The binder in this study, an antibody Fv, covers a surface made of helices and a connecting loop on a Fido domain-containing protein from Actinomycetes. All structures and binding outcomes described here come from a prediction model, not from experiment.

Target sequence: MIEYLTLEDALILIEDLAVGPVRDLGLLDSALHRPAATLWGHDAYATIDEKAAALLDSLVRNRPLVDGNKRLGWLATLVFLDINGHWIEAPDDDAYQLVMAVAAGELSLKGTAEALSQWRSHESEEIR

Starting design: VH: QVQLVQSGAEVKKPGSSVKVSCKASGGSLGDYVVSWVRQAPGQGLEWMGGIITSLDMKNYAQKFQGRVTITADESSAYMELSSLRSEDTAVYYCATIDEGWIPLLKEYWGQGTLVTVSS VL: DIQMTQSPSTLSASVGDRVTITCRASQNINNYLAWYQQKPGKAPNLLIYKASFLSTGVPSRFSGSGSGTEFTLTISSLQPDDLATYYCQQTLSPYTFGQGTKVEVK

A model of the two together, with the target as the first chain:
């Protein structure tokens, strides 16, 4: 049901952003798998916003790249939401402040998910 | 650096309950899976259950379902075992056990609490 | 619950020997396996997580391998400090320990 970014997807994003190089492939792979994590047979991150927040938090804080982890983290989050039929409409300054707060450890995963939820829109089915 | 400090040794009668506490110093427990593991004298390790409060999740090993209650707040975790029997005599450990989803997270163990169940 | 079976139960080896401990799971657990060392009178200490990753501060003579249902802990050159009991633990659902392997140095 939920589509997750693969390592191949992330490498494409890294190339498109001209960031990197990849410092630790295992940390990159770990960050990409976090949104799908289960604990005791249940999703650790139940909602799309919690999954997106987990992805952003992990990419930004695991620091799998030498340079550009925040840029990768934000773009990957937008792509993750997009492939699941959602998108973020946020002022550039607010998005920047969110990513900086996550990077500094000043915002909880729940707080990150709440912020994303407030900016998130989704596709609706229309009957013409 | 987180340190886990457990409550002191207890002697209990069969049929009673025990509640062991585990306090984090130097940090919060909210984002850790806090597990309770016991070890009877001369025996191996036995996982009893765990809790992670930031995700509002807990689970118990099937063997202890109905007898164990695990709770926590921001700085402390608690394990209560009821209907005690002599075979519950063991050292009880709290530990932060991570499934590897946060690769830089360090695992911490409490010092252990001896619970002796005797008439 | 997933059953974890270790072998051997006790192992005696000389300093410098290569030591191998095996752990088998009753069902596929992918790489959700940890190894612990416990010295007498002390709490367990994590050696290996996710089957093959060394925990911080663990000497490089320790290594883990395997996936699925069969896993191995290897000590490439046994040291006197390695006298301990070793446990495997599955971390897929819910957690289960193996019965332990006591390593004695000759």
């Amino acid at each position: 049901m939920i589509e997750y970014l693969t390592l191949e997807d992330a490498l494409i994003l890294i190339e498109d952003l001209a960031v990197g190089p990849v410092r630790d492939l295992g940390l990159l792979d770990s960050a990409l798998h976090r949104p799908a994590a289960t604990l005791w047979g249940h999703d650790a991150y139940a909602t799309i916003d919690e999954k997106a927040a987990a992805l952003l938090d992990s990419l930004v804080r695991n620091r799998p790249l030498v340079d550009g982890n925040k840029r990768l983290g934000w773009l990957a989050t937008l792509v993750f939401l997009d492939i699941n039929g959602h998108w973020i409409e946020a002022p550039d300054d607010d998005a920047y402040q969110l990513v900086m707060a996550v990077a500094a450890g000043e915002l909880s995963l729940k707080g990150t998910a709440e912020a994303l939820s407030q900016w998130r829109s989704h596709e609706s089915e229309e009957i013409r | 650096q987180v340190q886990l400090v457990q409550s002191g040794a207890e002697v209990k009668k069969p049929g009673s309950s025990v509640k062991v506490s585990c306090k984090a110093s130097g940090g919060s427990l909210g984002d850790y899976v806090v597990s309770w593991v016991r070890q009877a004298p001369g025996q191996g390790l036995e996982w009893m259950g765990g809790i992670i409060t930031s995700l509002d999740m807990k689970n118990y090993a099937q063997k202890f379902q109905g007898r164990v209650t695990i709770t926590a707040d921001e700085s402390s975790a608690y394990m209560e075992l009821s209907s005690l029997r002599s075979e519950d005599t063991a050292v009880y450990y709290c530990a932060t056990i991570d499934e590897g989803w946060i690769p830089l997270l360090k695992e911490y163990w409490g010092q252990g609490t001896l619970v002796t169940v005797s008439s | 619950d997933i059953q974890m079976t270790q072998s051997p139960s006790t192992l005696s080896a000389s300093v410098g020997d290569r030591v191998t401990i095996t752990c088998r799971a009753s069902q596929n657990i992918n790489n959700y396996l940890a190894w612990y060392q416990q010295k007498p009178g002390k709490a367990p200490n994590l050696l290996i997580y996710k089957a093959s990753f060394l925990s911080t501060g663990v000497p490089s003579r320790f290594s883990g391998s395997g996936s699925g249902t069969e896993f191995t802990l290897t000590i490439s050159s046994l040291q006197p400090d390695d006298l301990a009991t070793y446990y495997c633990q599955q971390t897929l659902s819910p957690y289960t320990f193996g019965q332990g392997t006591k390593v004695e140095v000759k």

The prefixes H: and L: mark the antibody's heavy and light chains, each numbered sequentially rather than by an antibody convention. Residues without a prefix belong to the target.

At the outset, the target's loop residue Trp40 is surrounded by H:Val33, H:Trp47, H:Met57, H:Asn59 and L:Tyr95. Nearby, H:Trp101 lies against Ala37, Leu39 and Ala44, and H:Leu55 against Ala44 and Tyr45, while H:Pro103 reaches Leu27 on a helix. Each mutant is built from, and compared with, the best design so far, called the working design.

## Mutant 1: CDR-H2 and CDR-L3

Together, H:Asn59Pro in CDR-H2 and L:Ser93Tyr in CDR-L3 are predicted to diminish binding. The asparagine rests against Trp40, and the serine grazes Trp40 and Gly41. The model cannot place the mutant reliably, so its contacts are unknown. Proline may distort the backbone, or tyrosine may crowd the target loop. Neither is kept.

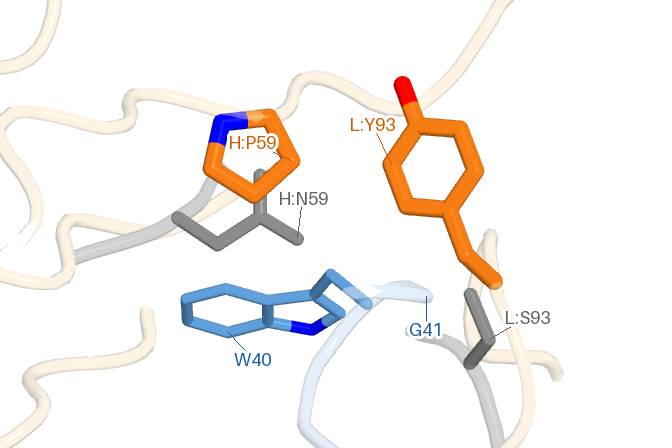
H:Asn59Pro and L:Ser93Tyr near Trp40 and Gly41, with old side chains in gray, new ones in orange and target residues in blue. These views use one predicted model apiece and draw its polar contacts as dashes; the text goes by what most predictions agree on, which may be fewer bonds.

## Mutant 2: CDR-H3 and CDR-L3

With H:Glu99Met in CDR-H3 and L:Tyr95Ile in CDR-L3, the antibody is less likely to bind, by the model. The glutamate has no stable contact to lose, but the tyrosine packs against Trp40, where a branched isoleucine may substitute poorly for a flat ring. No dependable complex emerges to test this idea, and both are dropped.

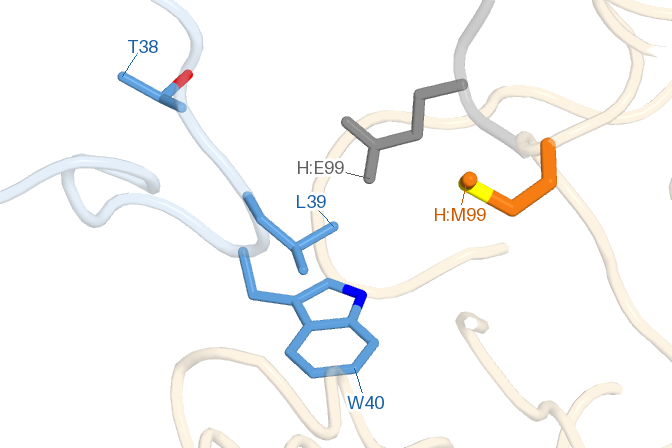
H:Glu99Met beside Thr38, Leu39 and Trp40, overlaid on the earlier pose.

## Mutant 3: CDR-H3

Pairing H:Ile97Tyr with H:Ile102Pro is predicted to diminish binding. H:Ile97 makes no lasting contact with the target, and H:Ile102 only brushes Arg34. The mutant's position is uncertain, and such sparse contacts do not explain the result. The working design stands.

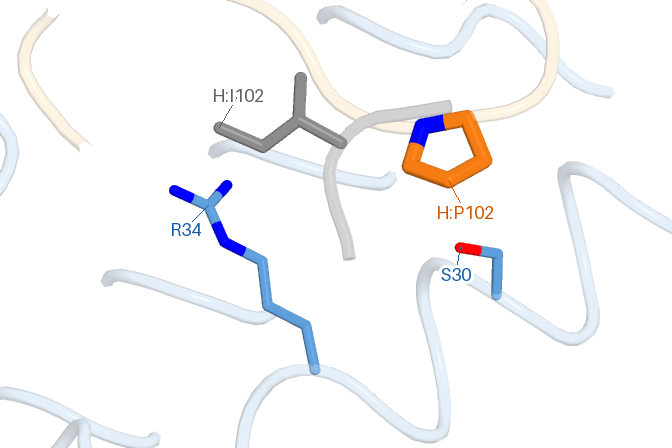
H:Ile102Pro near Ser30 and Arg34, overlaid on the earlier pose.

## Mutant 4: CDR-H2 and CDR-L3

A mutant carrying H:Lys58Val in CDR-H2 and L:Pro94Trp in CDR-L3 is less likely to bind, by the model, and is discarded. Both original residues lie at the edge of Trp40. Exchanging a rigid proline for a bulky tryptophan could reshape the pocket around it, though no trustworthy pose shows this.

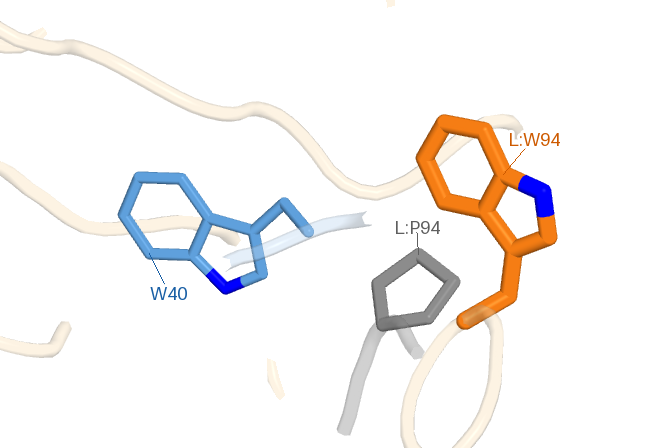
L:Pro94Trp next to Trp40, overlaid on the earlier pose.

## Mutant 5: CDR-L3

The adjacent mutations L:Leu92Tyr and L:Ser93Gly are predicted to boost binding. The new tyrosine just reaches Gly41, whereas the leucine had no consistent contact. Glycine retains the serine's light touch on Trp40 and Gly41. These small differences hardly account for the gain, although glycine's flexibility may help the two loops meet. This mutant becomes the working design.

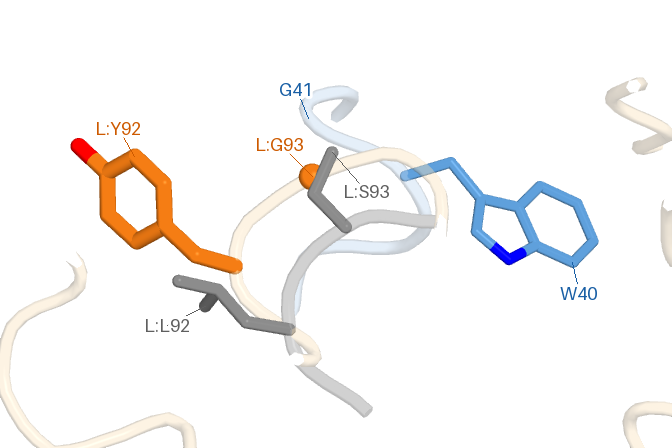
L:Leu92Tyr and L:Ser93Gly facing Trp40 and Gly41.

## Mutant 6: CDR-H2 and CDR-L3

Combining H:Leu55Tyr in CDR-H2 with L:Tyr95Phe in CDR-L3 makes binding much less likely, by the model. The leucine sits against Ala44 and Tyr45, where a large ring may not fit. The second mutation strips the hydroxyl from a residue bordering Trp40. The mutant has no reliable placement, either change could be responsible, and both are rejected.

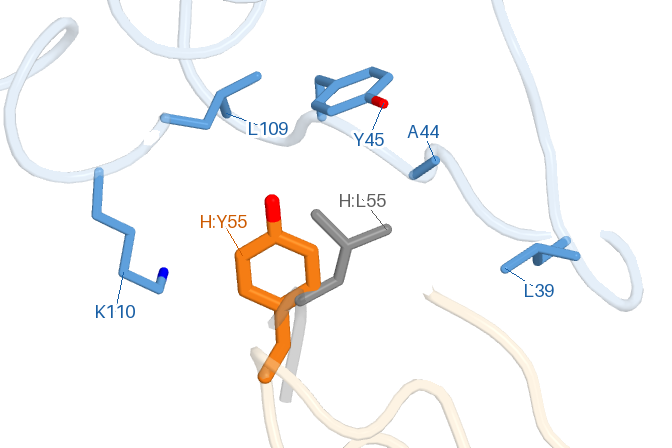
H:Leu55Tyr among Leu39, Ala44, Tyr45, Leu109 and Lys110, overlaid on the earlier pose.

## Mutant 7: CDR-H2

The triple mutation H:Gly50Leu, H:Ile52Val and H:Asp56Tyr is predicted to diminish binding sharply. The original residues lightly touch Trp40, Leu39 and Lys110, respectively. A side chain at H:50 may intrude on the space for Trp40, and losing the aspartate removes a negative charge near Lys110. The model finds no convincing complex, and none is retained.

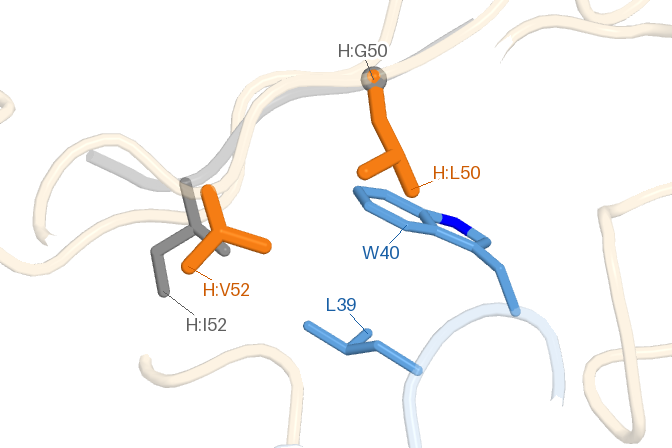
H:Gly50Leu and H:Ile52Val near Leu39 and Trp40, overlaid on the earlier pose.

## Mutant 8: CDR-H3

With H:Ile102Leu and H:Leu104Phe, binding is less likely, by the model. H:102 trades a faint contact with Arg34 for one with Leu27, and H:104 remains disengaged. H:Trp101 gains a backbone hydrogen bond to Ser30 but leaves Ala44, while H:Asp31 approaches the similarly charged Asp57. Lost packing and repulsion may outweigh the new bond. The working design is unchanged.

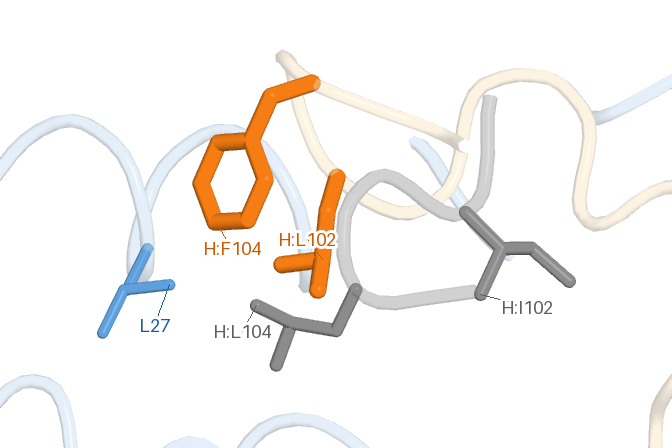
H:Ile102Leu and H:Leu104Phe near Leu27, with the earlier binder overlaid on the new pose.

## Mutant 9: CDR-H3

Three consecutive mutations, H:Glu99Phe, H:Gly100Leu and H:Trp101Lys, are predicted to boost binding. Phenylalanine, replacing a glutamate with no stable contact, takes over the patch of Ala37, Leu39, Ala44 and Tyr45 that the tryptophan had covered. The lysine does not engage the target. H:100 shifts from grazing Ser30 to grazing Arg34 and Tyr45, and L:Tyr92 gains a main-chain hydrogen bond with Gly41.

This largely nonpolar patch can evidently be covered from more than one position in the loop. The credit cannot be divided among the mutations, and all three enter the working design.

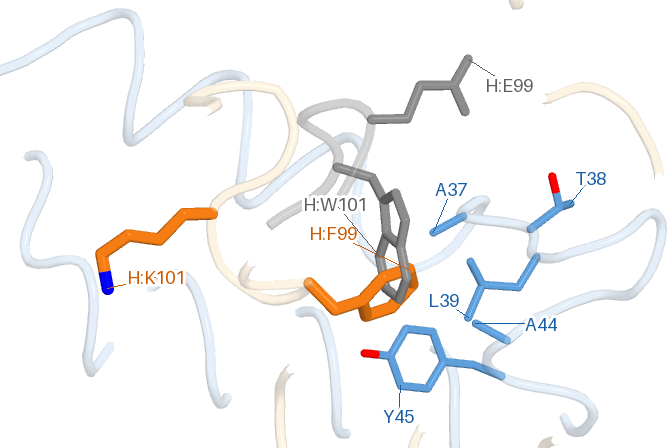
H:Glu99Phe and H:Trp101Lys by Ala37, Leu39, Ala44 and Tyr45, with the earlier binder overlaid on the new pose.

## Mutant 10: all three heavy-chain loops

H:Val33Ile in CDR-H1, H:Ser54Arg in CDR-H2 and H:Phe99His in CDR-H3 together make the antibody far less likely to bind, by the model. Isoleucine adds bulk where valine meets Leu39 and Trp40, arginine brings positive charge close to Lys110, and histidine offers a more polar ring to the patch that phenylalanine covers. Any of these might hurt, but the pose is too uncertain to tell. All are dropped.

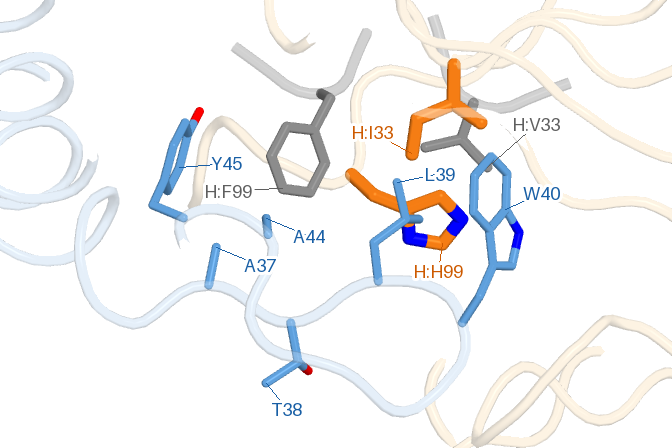
H:Val33Ile and H:Phe99His around Ala37, Leu39, Trp40, Ala44 and Tyr45.

## Mutant 11: CDR-H2 and CDR-L3

A steep fall in binding is predicted for H:Leu55Ile in CDR-H2 with L:Tyr92Pro in CDR-L3. Isoleucine branches closer to the backbone than leucine and may fit Ala44 and Tyr45 less well. Proline lacks an amide hydrogen and restricts the backbone, which could upset the bond between L:92 and Gly41. The model settles on no clear complex, and the pair is set aside.

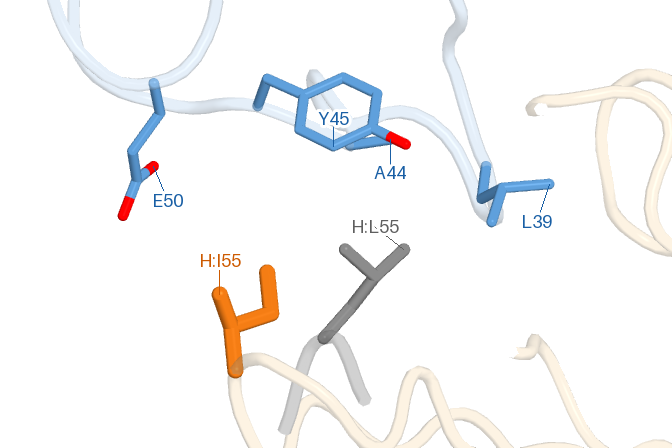
H:Leu55Ile near Leu39, Ala44, Tyr45 and Glu50.

## Mutant 12: CDR-H2

The mutant with H:Ile52Leu and H:Lys58Thr is more likely to bind, by the model. Isoleucine only skims Leu39 and Trp40, whereas leucine packs against Leu39, perhaps because its branch point lies farther out. Threonine keeps the lysine's marginal contact with Trp40.

The wider interface also shifts. H:Leu55 picks up Glu50, H:Leu100 meets Ala44 and H:Pro103 meets Leu27, while H:Met57 releases Leu39 and H:Phe99 releases Ala37 and Ala44. The gain may reflect this overall repacking. Both mutations are carried forward.

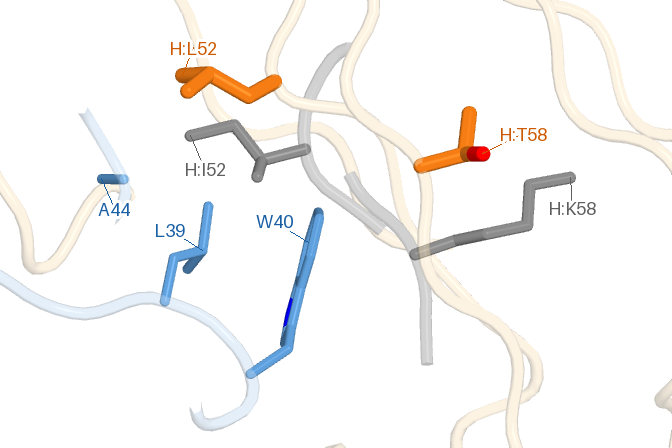
H:Ile52Leu and H:Lys58Thr beside Leu39, Trp40 and Ala44.

## Mutant 13: CDR-H2

Introducing H:Gly50Asp with H:Leu55Ile is predicted to diminish binding greatly. H:Leu55 now nestles among Tyr45, Glu50, Leu109 and Lys110, where its shape may matter, and aspartate would put a charge in a tight space beside Trp40. The mutant cannot be positioned with confidence and is rejected. Both positions have fared badly before, though always alongside other mutations.

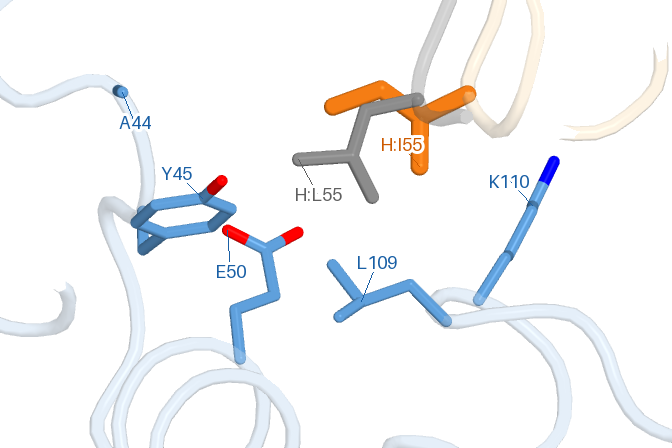
H:Leu55Ile among Ala44, Tyr45, Glu50, Leu109 and Lys110, overlaid on the earlier pose.

## Mutant 14: CDR-H3

H:Ile102Pro and H:Leu104Pro are together predicted to boost binding. Beforehand, H:Ile102 makes a backbone hydrogen bond to Ser30, and H:Leu104 lies against Leu27 and Asn62. Afterward, that bond is gone and H:Pro102 occupies the Leu27 and Asn62 site. H:Pro104 has no stable contact, H:Pro103 leaves Leu27, and H:Met57 regains Leu39.

Three successive prolines may stiffen the loop in a suitable shape. H:Ile102Pro also appears in mutant 3, so its value probably depends on the surrounding sequence. The pair joins the working design.

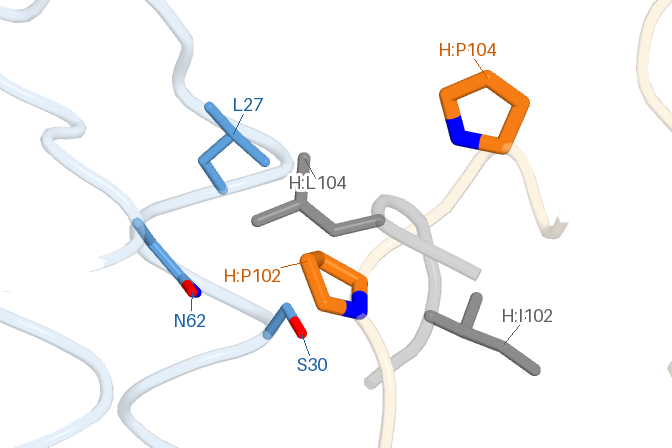
H:Ile102Pro and H:Leu104Pro near Leu27, Ser30 and Asn62.

## Mutant 15: CDR-H1 and CDR-H3

By the model, H:Val33Asp in CDR-H1 with H:Pro102Tyr in CDR-H3 makes binding much less likely. Aspartate keeps the valine's contact with Leu39 but loses Trp40, and places a charge against nonpolar surface. Tyrosine gives up Leu27 and Asn62 and merely brushes Ser30. New packing of H:Ser54 on Leu109, H:Met57 on Ala44 and H:Leu100 on Leu39 apparently cannot compensate. Neither mutation is kept.

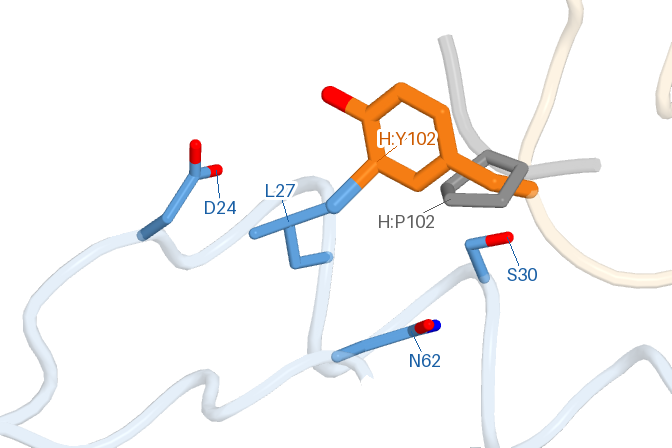
H:Pro102Tyr near Asp24, Leu27, Ser30 and Asn62.

## Mutant 16: CDR-H1 and CDR-H2

The combination of H:Asp31Leu in CDR-H1 and H:Met57His in CDR-H2 is predicted to diminish binding markedly. Leucine removes the like-charge pairing with Asp57, but also a salt bridge to Arg34. The flexible methionine packs against Leu39 and Trp40, whereas histidine only skims Trp40, Ala44 and Glu50. H:Val33 also loses Trp40, and H:Leu100 loses Ala44.

These losses seem to outweigh a new salt bridge from H:Glu74 to Arg61 and added packing by H:Leu52 and H:Ser54. The working design stays.

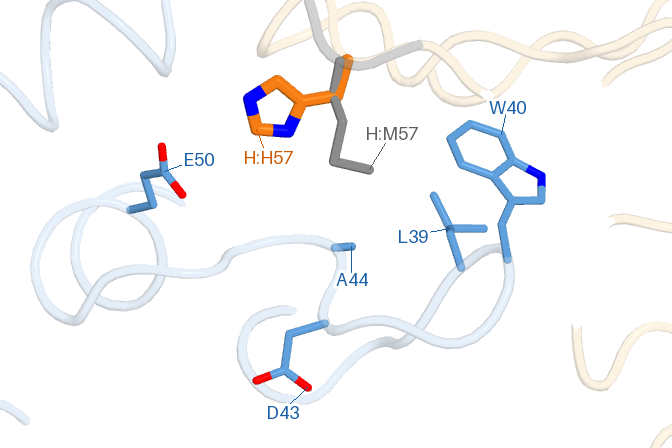
H:Met57His among Leu39, Trp40, Asp43, Ala44 and Glu50.

## Mutant 17: CDR-H2 and CDR-H3

With H:Ser54Gly in CDR-H2 and H:Pro102Glu in CDR-H3, the antibody is far less likely to bind, by the model. H:54 stays peripheral, grazing Ser108 and Lys110 instead of Leu109 and Lys110. Glutamate rests on Ser30, abandoning Leu27 and Asn62. H:Met57 moves from Leu39 to Ala44, and L:Pro94 loses its packing on Trp40. Greater flexibility in both loops may loosen the fit, and the mutations are discarded.

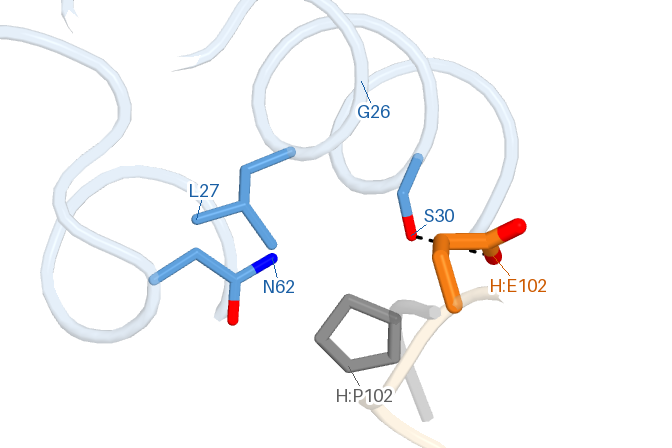
H:Pro102Glu near Gly26, Leu27, Ser30 and Asn62.

## What the target wants from a binder

The best design overall is mutant 14, which is far more likely to bind than the starting design, by the model, and has a confidently predicted interface. It carries H:Ile52Leu, H:Lys58Thr, H:Glu99Phe, H:Gly100Leu, H:Trp101Lys, H:Ile102Pro, H:Leu104Pro, L:Leu92Tyr and L:Ser93Gly.

Final design: VH: QVQLVQSGAEVKKPGSSVKVSCKASGGSLGDYVVSWVRQAPGQGLEWMGGILTSLDMTNYAQKFQGRVTITADESSAYMELSSLRSEDTAVYYCATIDFLKPPPLKEYWGQGTLVTVSS VL: DIQMTQSPSTLSASVGDRVTITCRASQNINNYLAWYQQKPGKAPNLLIYKASFLSTGVPSRFSGSGSGTEFTLTISSLQPDDLATYYCQQTYGPYTFGQGTKVEVK

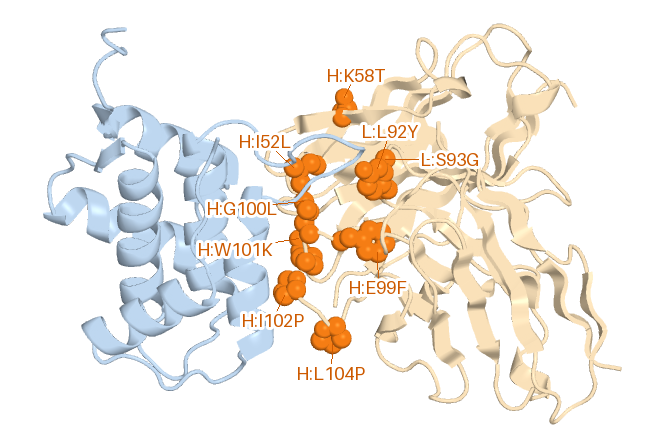
The whole final complex, with the target in pale blue, the binder in pale orange and side chains that differ from the start as orange spheres.

The predictions favor a snug, largely nonpolar enclosure for Leu39 and Trp40. H:Val33 and H:Met57 meet both, H:Leu52 covers Leu39, and H:Trp47, H:Asn59, L:Pro94 and L:Tyr95 surround Trp40. The backbone of L:Tyr92 bonds to neighboring Gly41.

Around this core, they favor leucine at H:55 against Tyr45, Glu50, Leu109 and Lys110, leucine at H:100 against Ala44, and a compact proline at H:102 against Leu27 and Asn62. H:Phe99 remains, though its initial packing does not persist. Aspartate at H:31 supplies a salt bridge to Arg34. Its proximity to Asp57, and that of H:Lys101 to Arg34, leave two like-charge pairings unresolved.

Because every mutant combines mutations, the cautions are inferences. The predictions argue against adding a side chain at H:50, placing charged or more polar residues at H:33 or H:57, replacing H:Leu55 or L:Tyr95 even with close relatives, and exchanging H:Pro102 for a bulky or charged residue. They favor preserving the fit around Leu39 and Trp40 over gaining scattered contacts at its edges.